Student: A phenylalanine sits in a loop of this target, with its backbone open to hydrogen bonding and a hydrophobic helix face alongside. The protein is a response regulator receiver from Verrucomicrobiota, possibly just one domain of it, and the binder is a nanobody.

Target: MAKILIADDEESVLEVVKRILAVDGHEVIEARDGEEAIRKIRTEKPAVALIDLFMPRKEGLETIMQLRKTCPELKIIAVSGGNPTHGMSFLEMATRLGAHRTMAKPFSMEDLRSTIAELLAEGA

Starting nanobody: EVQLQASGGGLVQAGGSLRLSCAASRSIDFISSEGWYRQAPGKQRELVASITSDGTTNYPDSVKGRFAISRDNAENTVYLQMNSLKPEDTAVYYCNTEVAGVFDFWGQGTQVTVSS

In silico complex, binder last:
């Protein structure tokens, strides 16, 4: 059991991810943009943050960069949308900025759950 | 927990028809799209039909006009009607459900064999 933050601007994404992580007994903290995510990370101190790269107002890449400076113990999973015709350049940038894992949507529920479990075991 | 079960495959003569079914074990919230894919030996899996939550359908040219995807929300089931079947339609057919644009689920494949 751990605290997991989810940053995504779509309510349906927040709801389904929360349901999946609750199966493993995780406490889920929701944020709808990068500023809300940073604020809640400071107060709630989650072990893992799942950050969508294409949020309005504050970009996911900028959010990751800031979190790596201010919250170095936080494990970050960067998530990008869809069917990129330009390849994986945003996920590659997230890795260079310090994201610990990247995931391209769509992915299986089991892949998400196992990725979180791996990160929790690494950072215990 | 949600399982997709694909069925309806089999052996059929060229020119014949088959109807595939993909039943979910329970209703799924926030479906963004549902689809059918196929994989022939030695080839990559390819999209055959999709239907978005708003009802928009898509087909590649290879099956357009011969295949039709439909949804029965009351039965949690998606269908693929395959008409005018050709030997090149021989493949394992898989169904897929995408949820909220973030998660996907795959059914086990069902074999379709079209004899000449």
């Amino acid at each position: 059991m751990a605290k997991i933050l989810i940053a995504d601007d779509e309510e349906s994404v927040l709801e389904v991810v929360k349901r999946i992580l609750a199966v493993d007994g995780h406490e889920v903290i929701e944020a709808r943009d990068g500023e809300e995510a940073i604020r809640k990370i400071r107060t709630e101190k989650p072990a893992v943050a799942l950050i969508d790269l294409f949020m309005p107002r504050k970009e996911g890449l900028e959010t990751i960069m800031q979190l790596r400076k201010t919250c170095p113990e936080l494990k970050i999973i960067a998530v990008s949308g869809g069917n990129p015709t330009h390849g994986m350049s945003f996920l590659e940038m997230a890795t260079r900025l310090g994201a610990h894992r990247t995931m391209a949507k769509p992915f299986s529920m089991e892949d998400l759950r196992s990725t979180i479990a791996e990160l929790l075991a690494e950072g215990a | 927990e949600v399982q997709l079960q694909a069925s309806g495959g089999g052996l059929v003569q060229a020119g014949g028809s088959l109807r595939l079914s993909c039943a979910a074990s329970r209703s799924i919230d926030f479906i963004s799209s549902e689809g059918w894919y196929r994989q022939a030996p030695g080839k990559q899996r390819e999209l055959v039909a999709s239907i978005t939550s708003d009802g928009t359908t898509n087909y590649p040219d290879s099956v357009k006009g011969r295949f039709a995807i439909s949804r029965d929300n009351a039965e949690n089931t998606v269908y693929l009607q395959m008409n005018s079947l050709k030997p090149e339609d021989t493949a394992v057919y898989y169904c897929n459900t995408e949820v909220a644009g973030v998660f996907d689920f795959w059914g086990q494949g069902t074999q379709v064999t079209v004899s000449s």

How do they meet?

Tutor: Every structure here is computed, and each effect on binding is a model's judgement of the interface, not a measurement. Numbering runs sequentially along each chain, without an antibody scheme. That phenylalanine is the target's Phe107, and it forms backbone hydrogen bonds with Val102 and Asp104 in the binder's CDR3. From CDR1, Asp29 makes a salt bridge to the target's Arg19, while Phe30 rests against its Ser12, Glu15 and Val16.

Student: The first step is p.Phe105Leu, in CDR3. What happens?

Tutor: The modelled interface deteriorates. Leucine still meets the target's Met109, as phenylalanine does, but the binder's Glu98 loses touch with the target's Pro106. The smaller side chain may support the loop differently. The starting design remains the incumbent, our best so far.

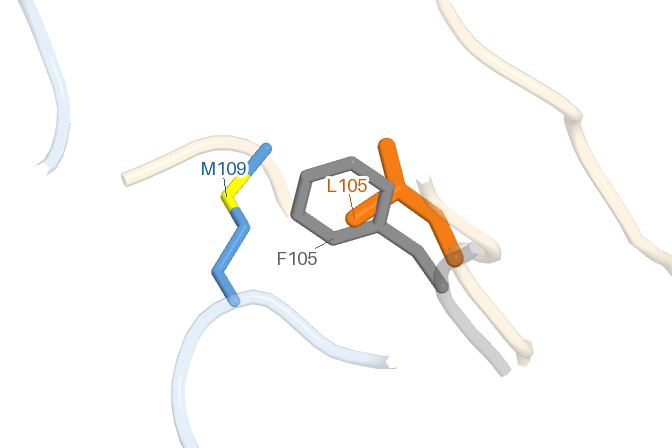
The mutation p.Phe105Leu beside the target's Met109, with the old side chain gray, the new one orange and target residues blue. Only one of the repeated predictions is pictured each time, with dashes for its possible hydrogen bonds; the text goes by what most predictions agree on, which may be fewer bonds.

Student: What about p.Val99Gly, earlier in the same loop?

Tutor: It is predicted to be very damaging. Valine lies against the target's Val16, and with glycine the binder cannot be placed reliably. Glycine removes a hydrophobic side chain and frees the backbone, either of which could unsettle CDR3.

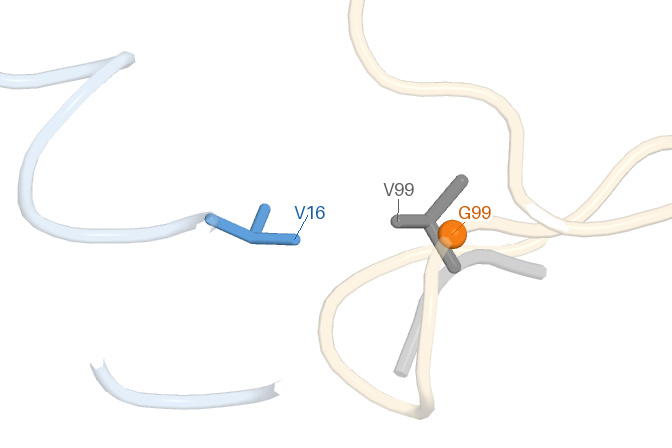
A close-up of p.Val99Gly with the target's Val16.

Student: And p.Ala100Met next door?

Tutor: Predicted binding diminishes sharply, and the docking becomes uncertain. Alanine nestles against Ser12, Val13 and Val16 on the target's helix. A long methionine may be hard to accommodate so near that surface.

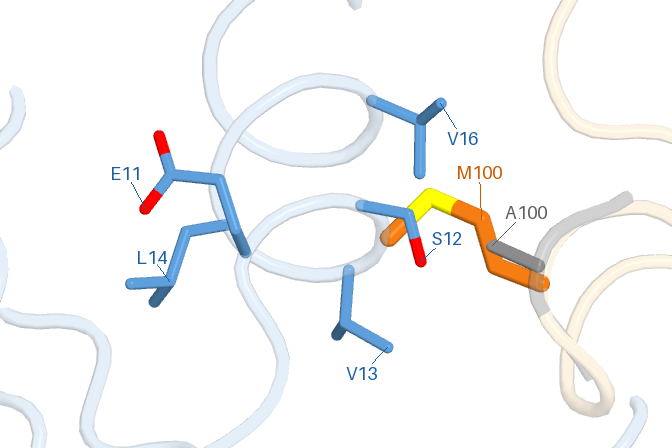
The p.Ala100Met variant laid onto the earlier design's pose, with the target's Ser12, Val13 and Val16.

Student: How does p.Phe103Leu fare?

Tutor: The modelled interface deteriorates severely. The binder's ring spans a broad, largely hydrophobic patch: Val16, Val17 and Ile20 on one side, and the target's Phe107, Ser108, Met109 and Leu112 on the other. Leucine keeps the greasy character but yields no trustworthy arrangement of the complex.

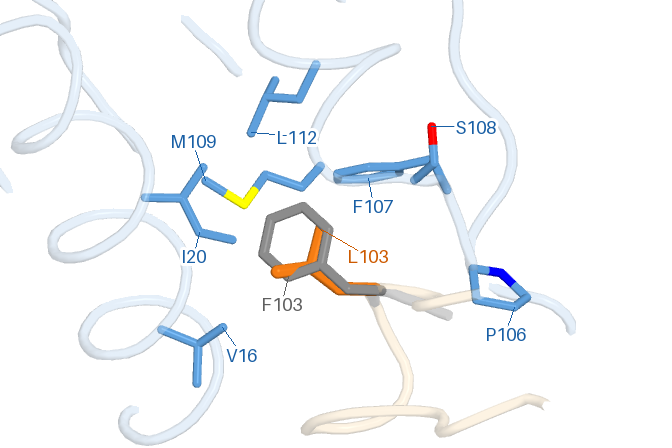
A view of p.Phe103Leu among the target's Val16, Ile20, Phe107, Met109 and Leu112.

Student: And its isomer, with p.Phe103Ile?

Tutor: That is predicted to be tolerated, about level with the incumbent, which stays. Isoleucine reaches only the target's Ile20 and Phe107, so a ring is apparently not essential. Branching near the backbone might suit the loop's shape, but the contacts don't explain why it fares so differently from leucine.

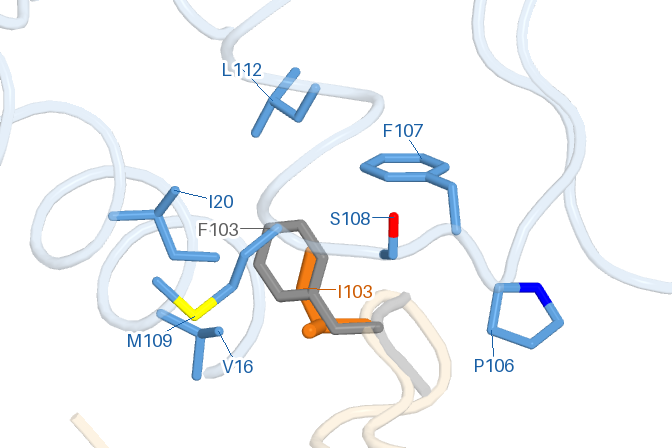
A view of p.Phe103Ile with the target's Val16, Ile20, Phe107 and Met109.

Student: Back at position 105, what does p.Phe105Arg do?

Tutor: It is predicted to diminish binding greatly. Arginine only grazes the target's Met109, where phenylalanine sits firmly. The binder's Glu98 also parts from the target's Pro106, and its Phe103 from Ser108. A flexible, positively charged side chain is probably a poor neighbour for methionine and may disturb the loop.

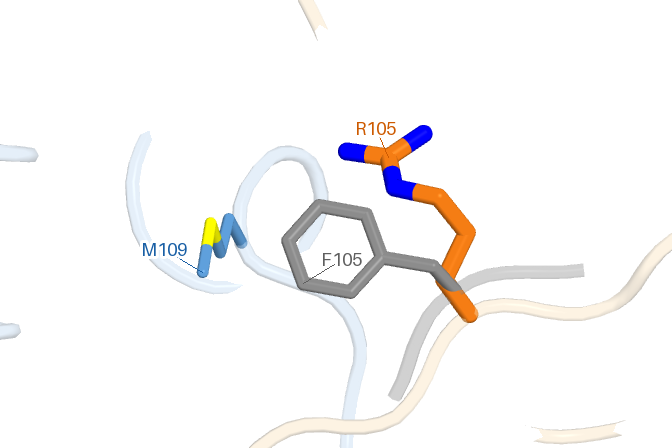
The mutation p.Phe105Arg next to the target's Met109.

Student: The next step is p.Asp104Val.

Tutor: The modelled interface improves, and this becomes the incumbent. Like aspartate, valine touches the target's Pro106 and keeps the backbone hydrogen bond to Phe107, but it also leans against Phe107. Elsewhere, the binder's Val102 now reaches the target's Val17. Valine plausibly offers those proline and phenylalanine residues more nonpolar surface than a short carboxylate can.

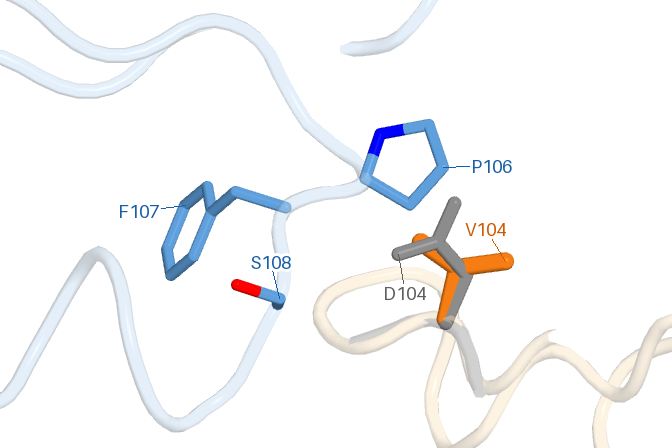
A close-up of p.Asp104Val with the target's Pro106, Phe107 and Ser108.

Student: With Val104 carried forward, what comes of p.Phe103Pro?

Tutor: A large loss of binding is predicted, with no dependable placement of the nanobody. Proline cannot cover the patch from the target's Val16 to Leu112 as phenylalanine does. It also constrains the backbone between the residues that hydrogen-bond to the target's Phe107, which may spoil that pairing.

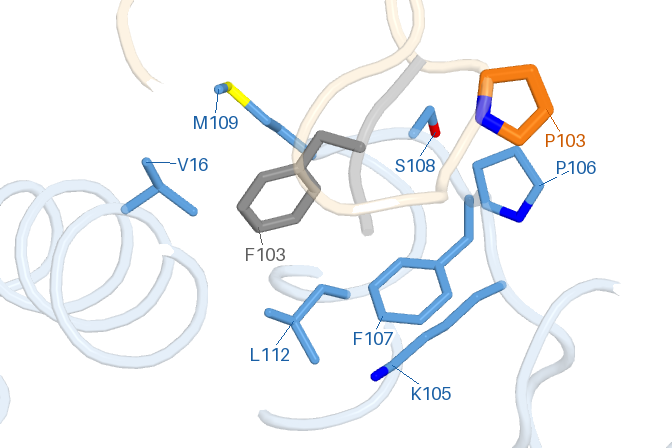
The p.Phe103Pro variant laid onto the earlier design's pose, with the target's Val16, Phe107, Met109 and Leu112.

Student: What about p.Val102Trp?

Tutor: It is predicted to boost binding, and it gives us a new incumbent. Valine touches the target's Val13, Val17, Lys105 and Phe107. Tryptophan keeps these and the backbone hydrogen bond, then extends to Ile6, Asp8, Leu50, Asp52 and Val79 on the target's strands. That suggests a deep pocket, mostly hydrophobic but partly acidic, which valine leaves unfilled.

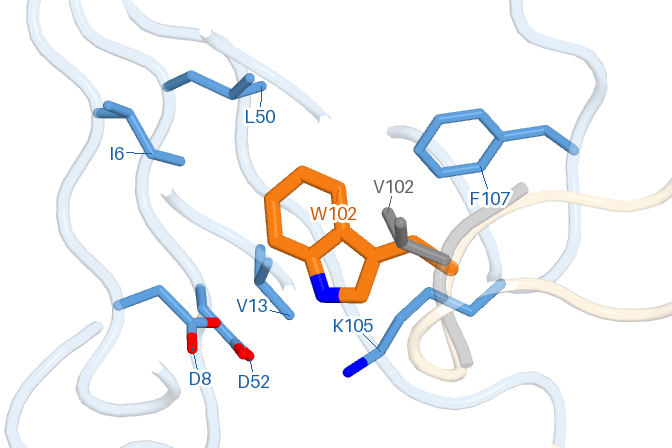
The mutation p.Val102Trp among the target's Ile6, Asp8, Val13, Leu50, Asp52, Lys105 and Phe107.

Student: Now that the design has Trp102 and Val104, how does p.Ala100Ile do?

Tutor: Predicted binding is essentially unchanged, so alanine stays. In this design alanine touches the target's Ser12 and Val13. Isoleucine adds Val16, while the binder's Trp102 loses contact with the target's Asp8, perhaps an even trade. Some extra bulk evidently fits here, so methionine's trouble may lie in its length or in the earlier design around it.

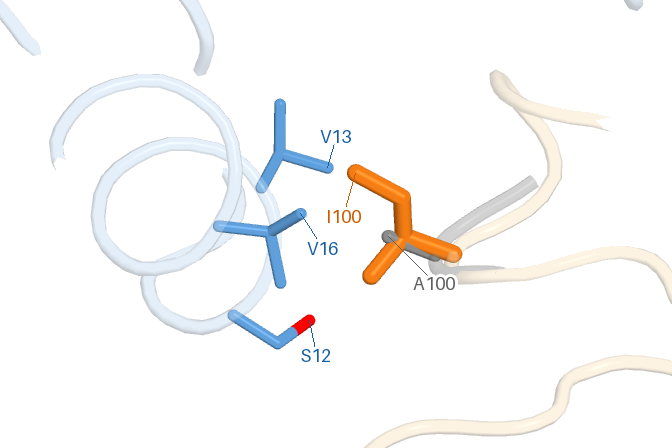
A view of p.Ala100Ile against the target's Ser12, Val13 and Val16.

Student: What if p.Glu98Ile and p.Ala100Gln come together?

Tutor: The pair is predicted to be highly damaging. Ile98 touches the target's Pro106 just as glutamate does. Gln100 retains alanine's contacts with the target's Ser12 and Val13, and even adds a hydrogen bond to Ser12. These contacts don't account for the decline, and neither mutation can be singled out. An extra hydrogen bond is no guarantee of progress.

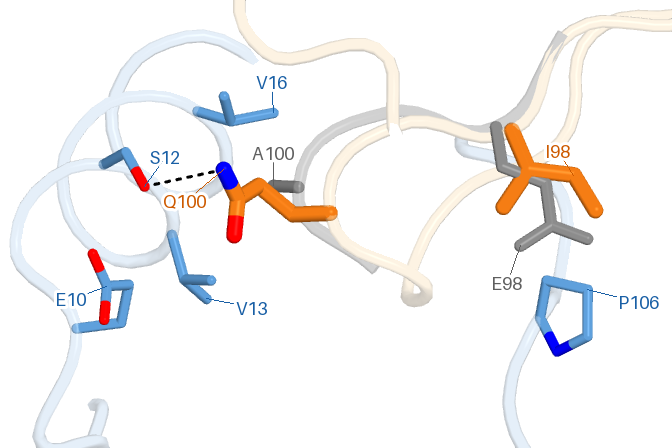
The mutations p.Glu98Ile and p.Ala100Gln with the target's Ser12, Val13, Val16 and Pro106.

Student: And p.Phe105Tyr?

Tutor: The modelled interface holds steady, and the incumbent is retained. Tyrosine rests on the target's Met109 as phenylalanine does. The shared ring presumably does the same job, with the hydroxyl adding little.

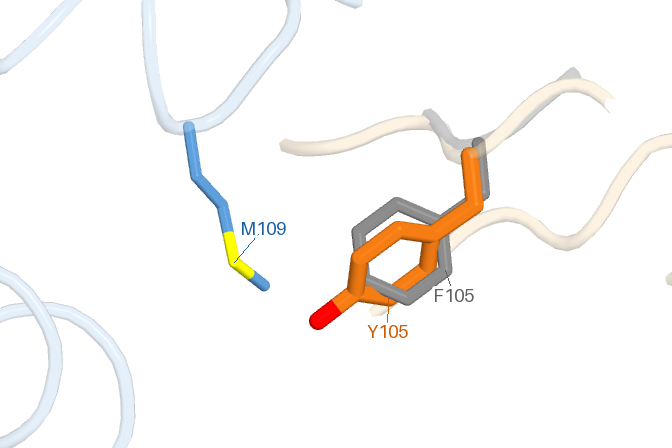
A close-up of p.Phe105Tyr with the target's Met109.

Student: The next step combines p.Val104Glu and p.Phe105Ile.

Tutor: Together they are predicted to be advantageous, and both enter the incumbent. Glu104 keeps valine's contacts with the target's Pro106 and Phe107, along with the backbone hydrogen bond. Ile105 has no consistent contact with the target, but the binder's Val99 now reaches Met109, which Phe105 used to touch. Its Glu98 lets go of Pro106.

Glutamate's longer carbon chain may supply packing that aspartate lacks, so charge is not necessarily a problem at 104. The loop may also settle differently, but we cannot divide the credit between the mutations.

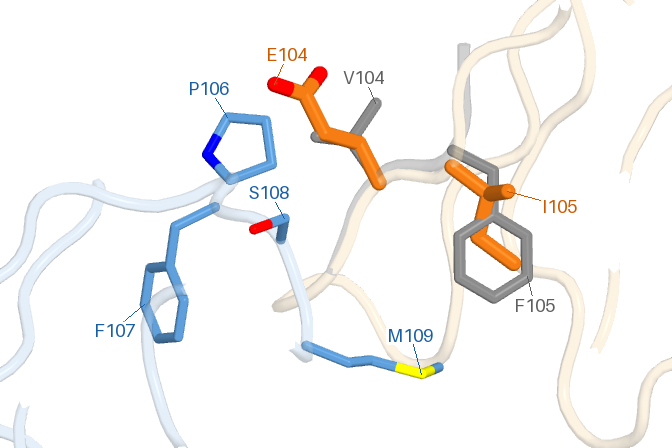
The mutations p.Val104Glu and p.Phe105Ile beside the target's Pro106, Phe107, Ser108 and Met109.

Student: With Trp102, Glu104 and Ile105 in place, what does p.Phe103Leu do?

Tutor: Again the modelled interface deteriorates severely. Phenylalanine here covers the target's Val16, Val17, Ile20, Phe107, Met109 and Leu112, whereas leucine leaves the binding mode unresolved. The gains nearby do not appear to make this position any more accepting of leucine.

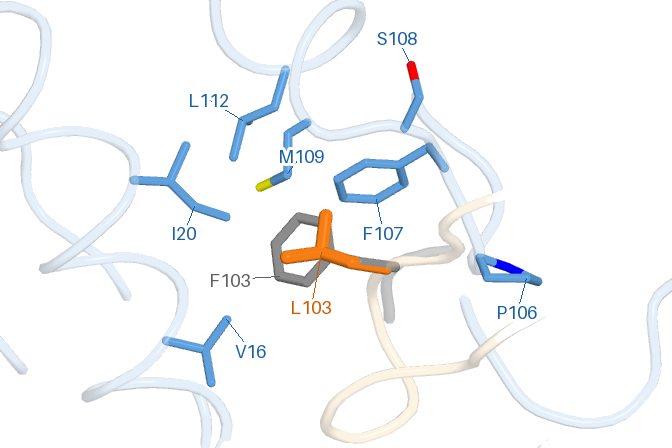
The mutation p.Phe103Leu in this later design, with the target's Val16, Ile20, Phe107, Met109 and Leu112.

Student: What about the reversion p.Trp102Val?

Tutor: It is predicted to diminish binding steeply. Valine keeps the backbone hydrogen bond and touches the target's Val13, Lys105 and Phe107, but gives up Val17 and the strand residues. The binder's Val99 also loses Met109, and its Glu104 no longer leans on Phe107. Tryptophan therefore seems to help seat the whole loop.

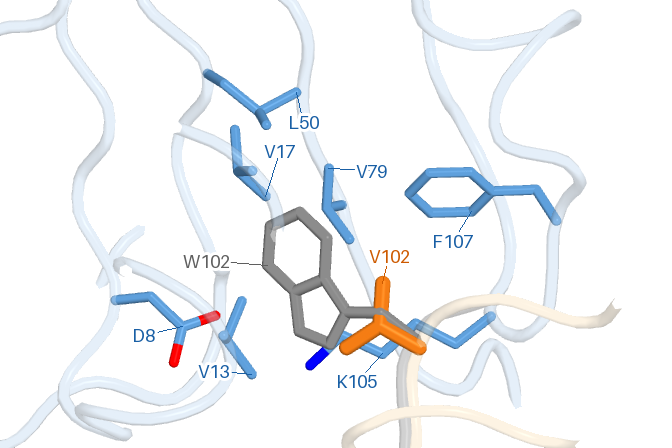
A view of p.Trp102Val with the target's Asp8, Val13, Val17, Leu50, Val79 and Phe107.

Student: And p.Trp102Leu with p.Glu104Asp?

Tutor: That combination is predicted to be very damaging. Leu102 touches only the target's Lys105 and Phe107, and Asp104 rests on Pro106 alone, though both backbone hydrogen bonds survive. The binder's Phe103 gains the target's Ser108, while its Val99 loses Met109. An emptied pocket and a shorter side chain at 104 could both contribute, and this step does not separate them.

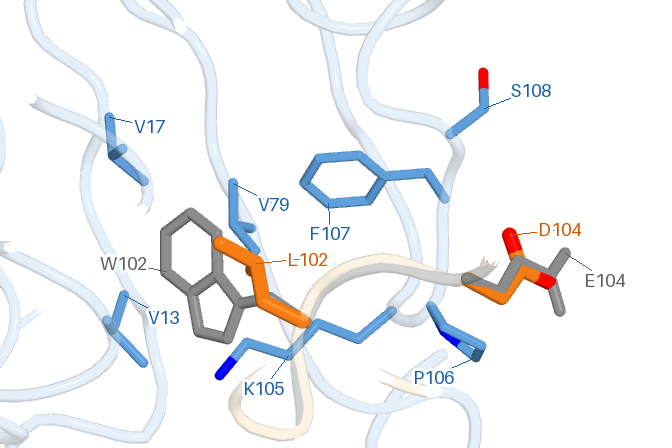
The mutations p.Trp102Leu and p.Glu104Asp with the target's Val13, Val17, Lys105, Pro106 and Phe107.

Student: How does p.Trp102Phe compare?

Tutor: The modelled interface deteriorates, though less than with valine. Phenylalanine preserves the backbone hydrogen bond and reaches the target's Val13, Val17, Leu50, Val79, Lys105 and Phe107, but misses Ile6, Asp8 and Asp52. A single ring probably fills the pocket only partly, and the incumbent keeps its tryptophan.

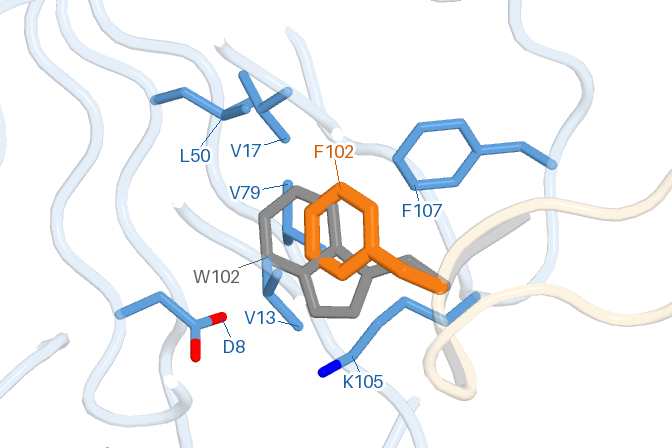
A close-up of p.Trp102Phe with the target's Asp8, Val13, Val17, Leu50, Val79 and Phe107.

Student: Which design comes out best overall?

Tutor: The one carrying p.Val102Trp, p.Asp104Glu and p.Phe105Ile relative to the start. Its interface is modelled with confidence, and it is predicted to bind far better than the starting nanobody.

Final design: EVQLQASGGGLVQAGGSLRLSCAASRSIDFISSEGWYRQAPGKQRELVASITSDGTTNYPDSVKGRFAISRDNAENTVYLQMNSLKPEDTAVYYCNTEVAGWFEIWGQGTQVTVSS

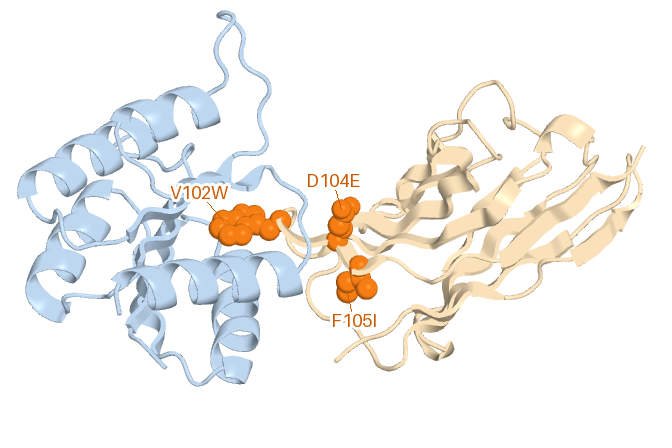
The whole final complex, with the target pale blue, the binder pale orange and side chains that differ from the start as orange spheres.

Student: So what does this target want from a binder?

Tutor: The predictions favor a CDR3 that pairs its backbone with the target's Phe107 through positions 102 and 104. At 102 they favor a large aromatic, tryptophan above phenylalanine, reaching toward the target's Ile6, Leu50 and Val79. At 103, phenylalanine covers the neighbouring hydrophobic patch, and isoleucine is tolerated in the starting design. Position 104 does well with a side chain that meets both Pro106 and Phe107, whether valine or, alongside Ile105, glutamate.

Around that core, the predictions favor valine at 99 and a compact nonpolar residue at 100, against the target's helix. Position 105 accepts phenylalanine or tyrosine, or isoleucine when paired with Glu104. The CDR1 contacts from Asp29 and Phe30 persist but are untested, as is a possible repulsion between the binder's Glu1 and the target's Glu110. The choices to avoid, by these predictions, are glycine at 99, methionine at 100, a small side chain at 102, leucine or proline at 103, and leucine or especially arginine at 105.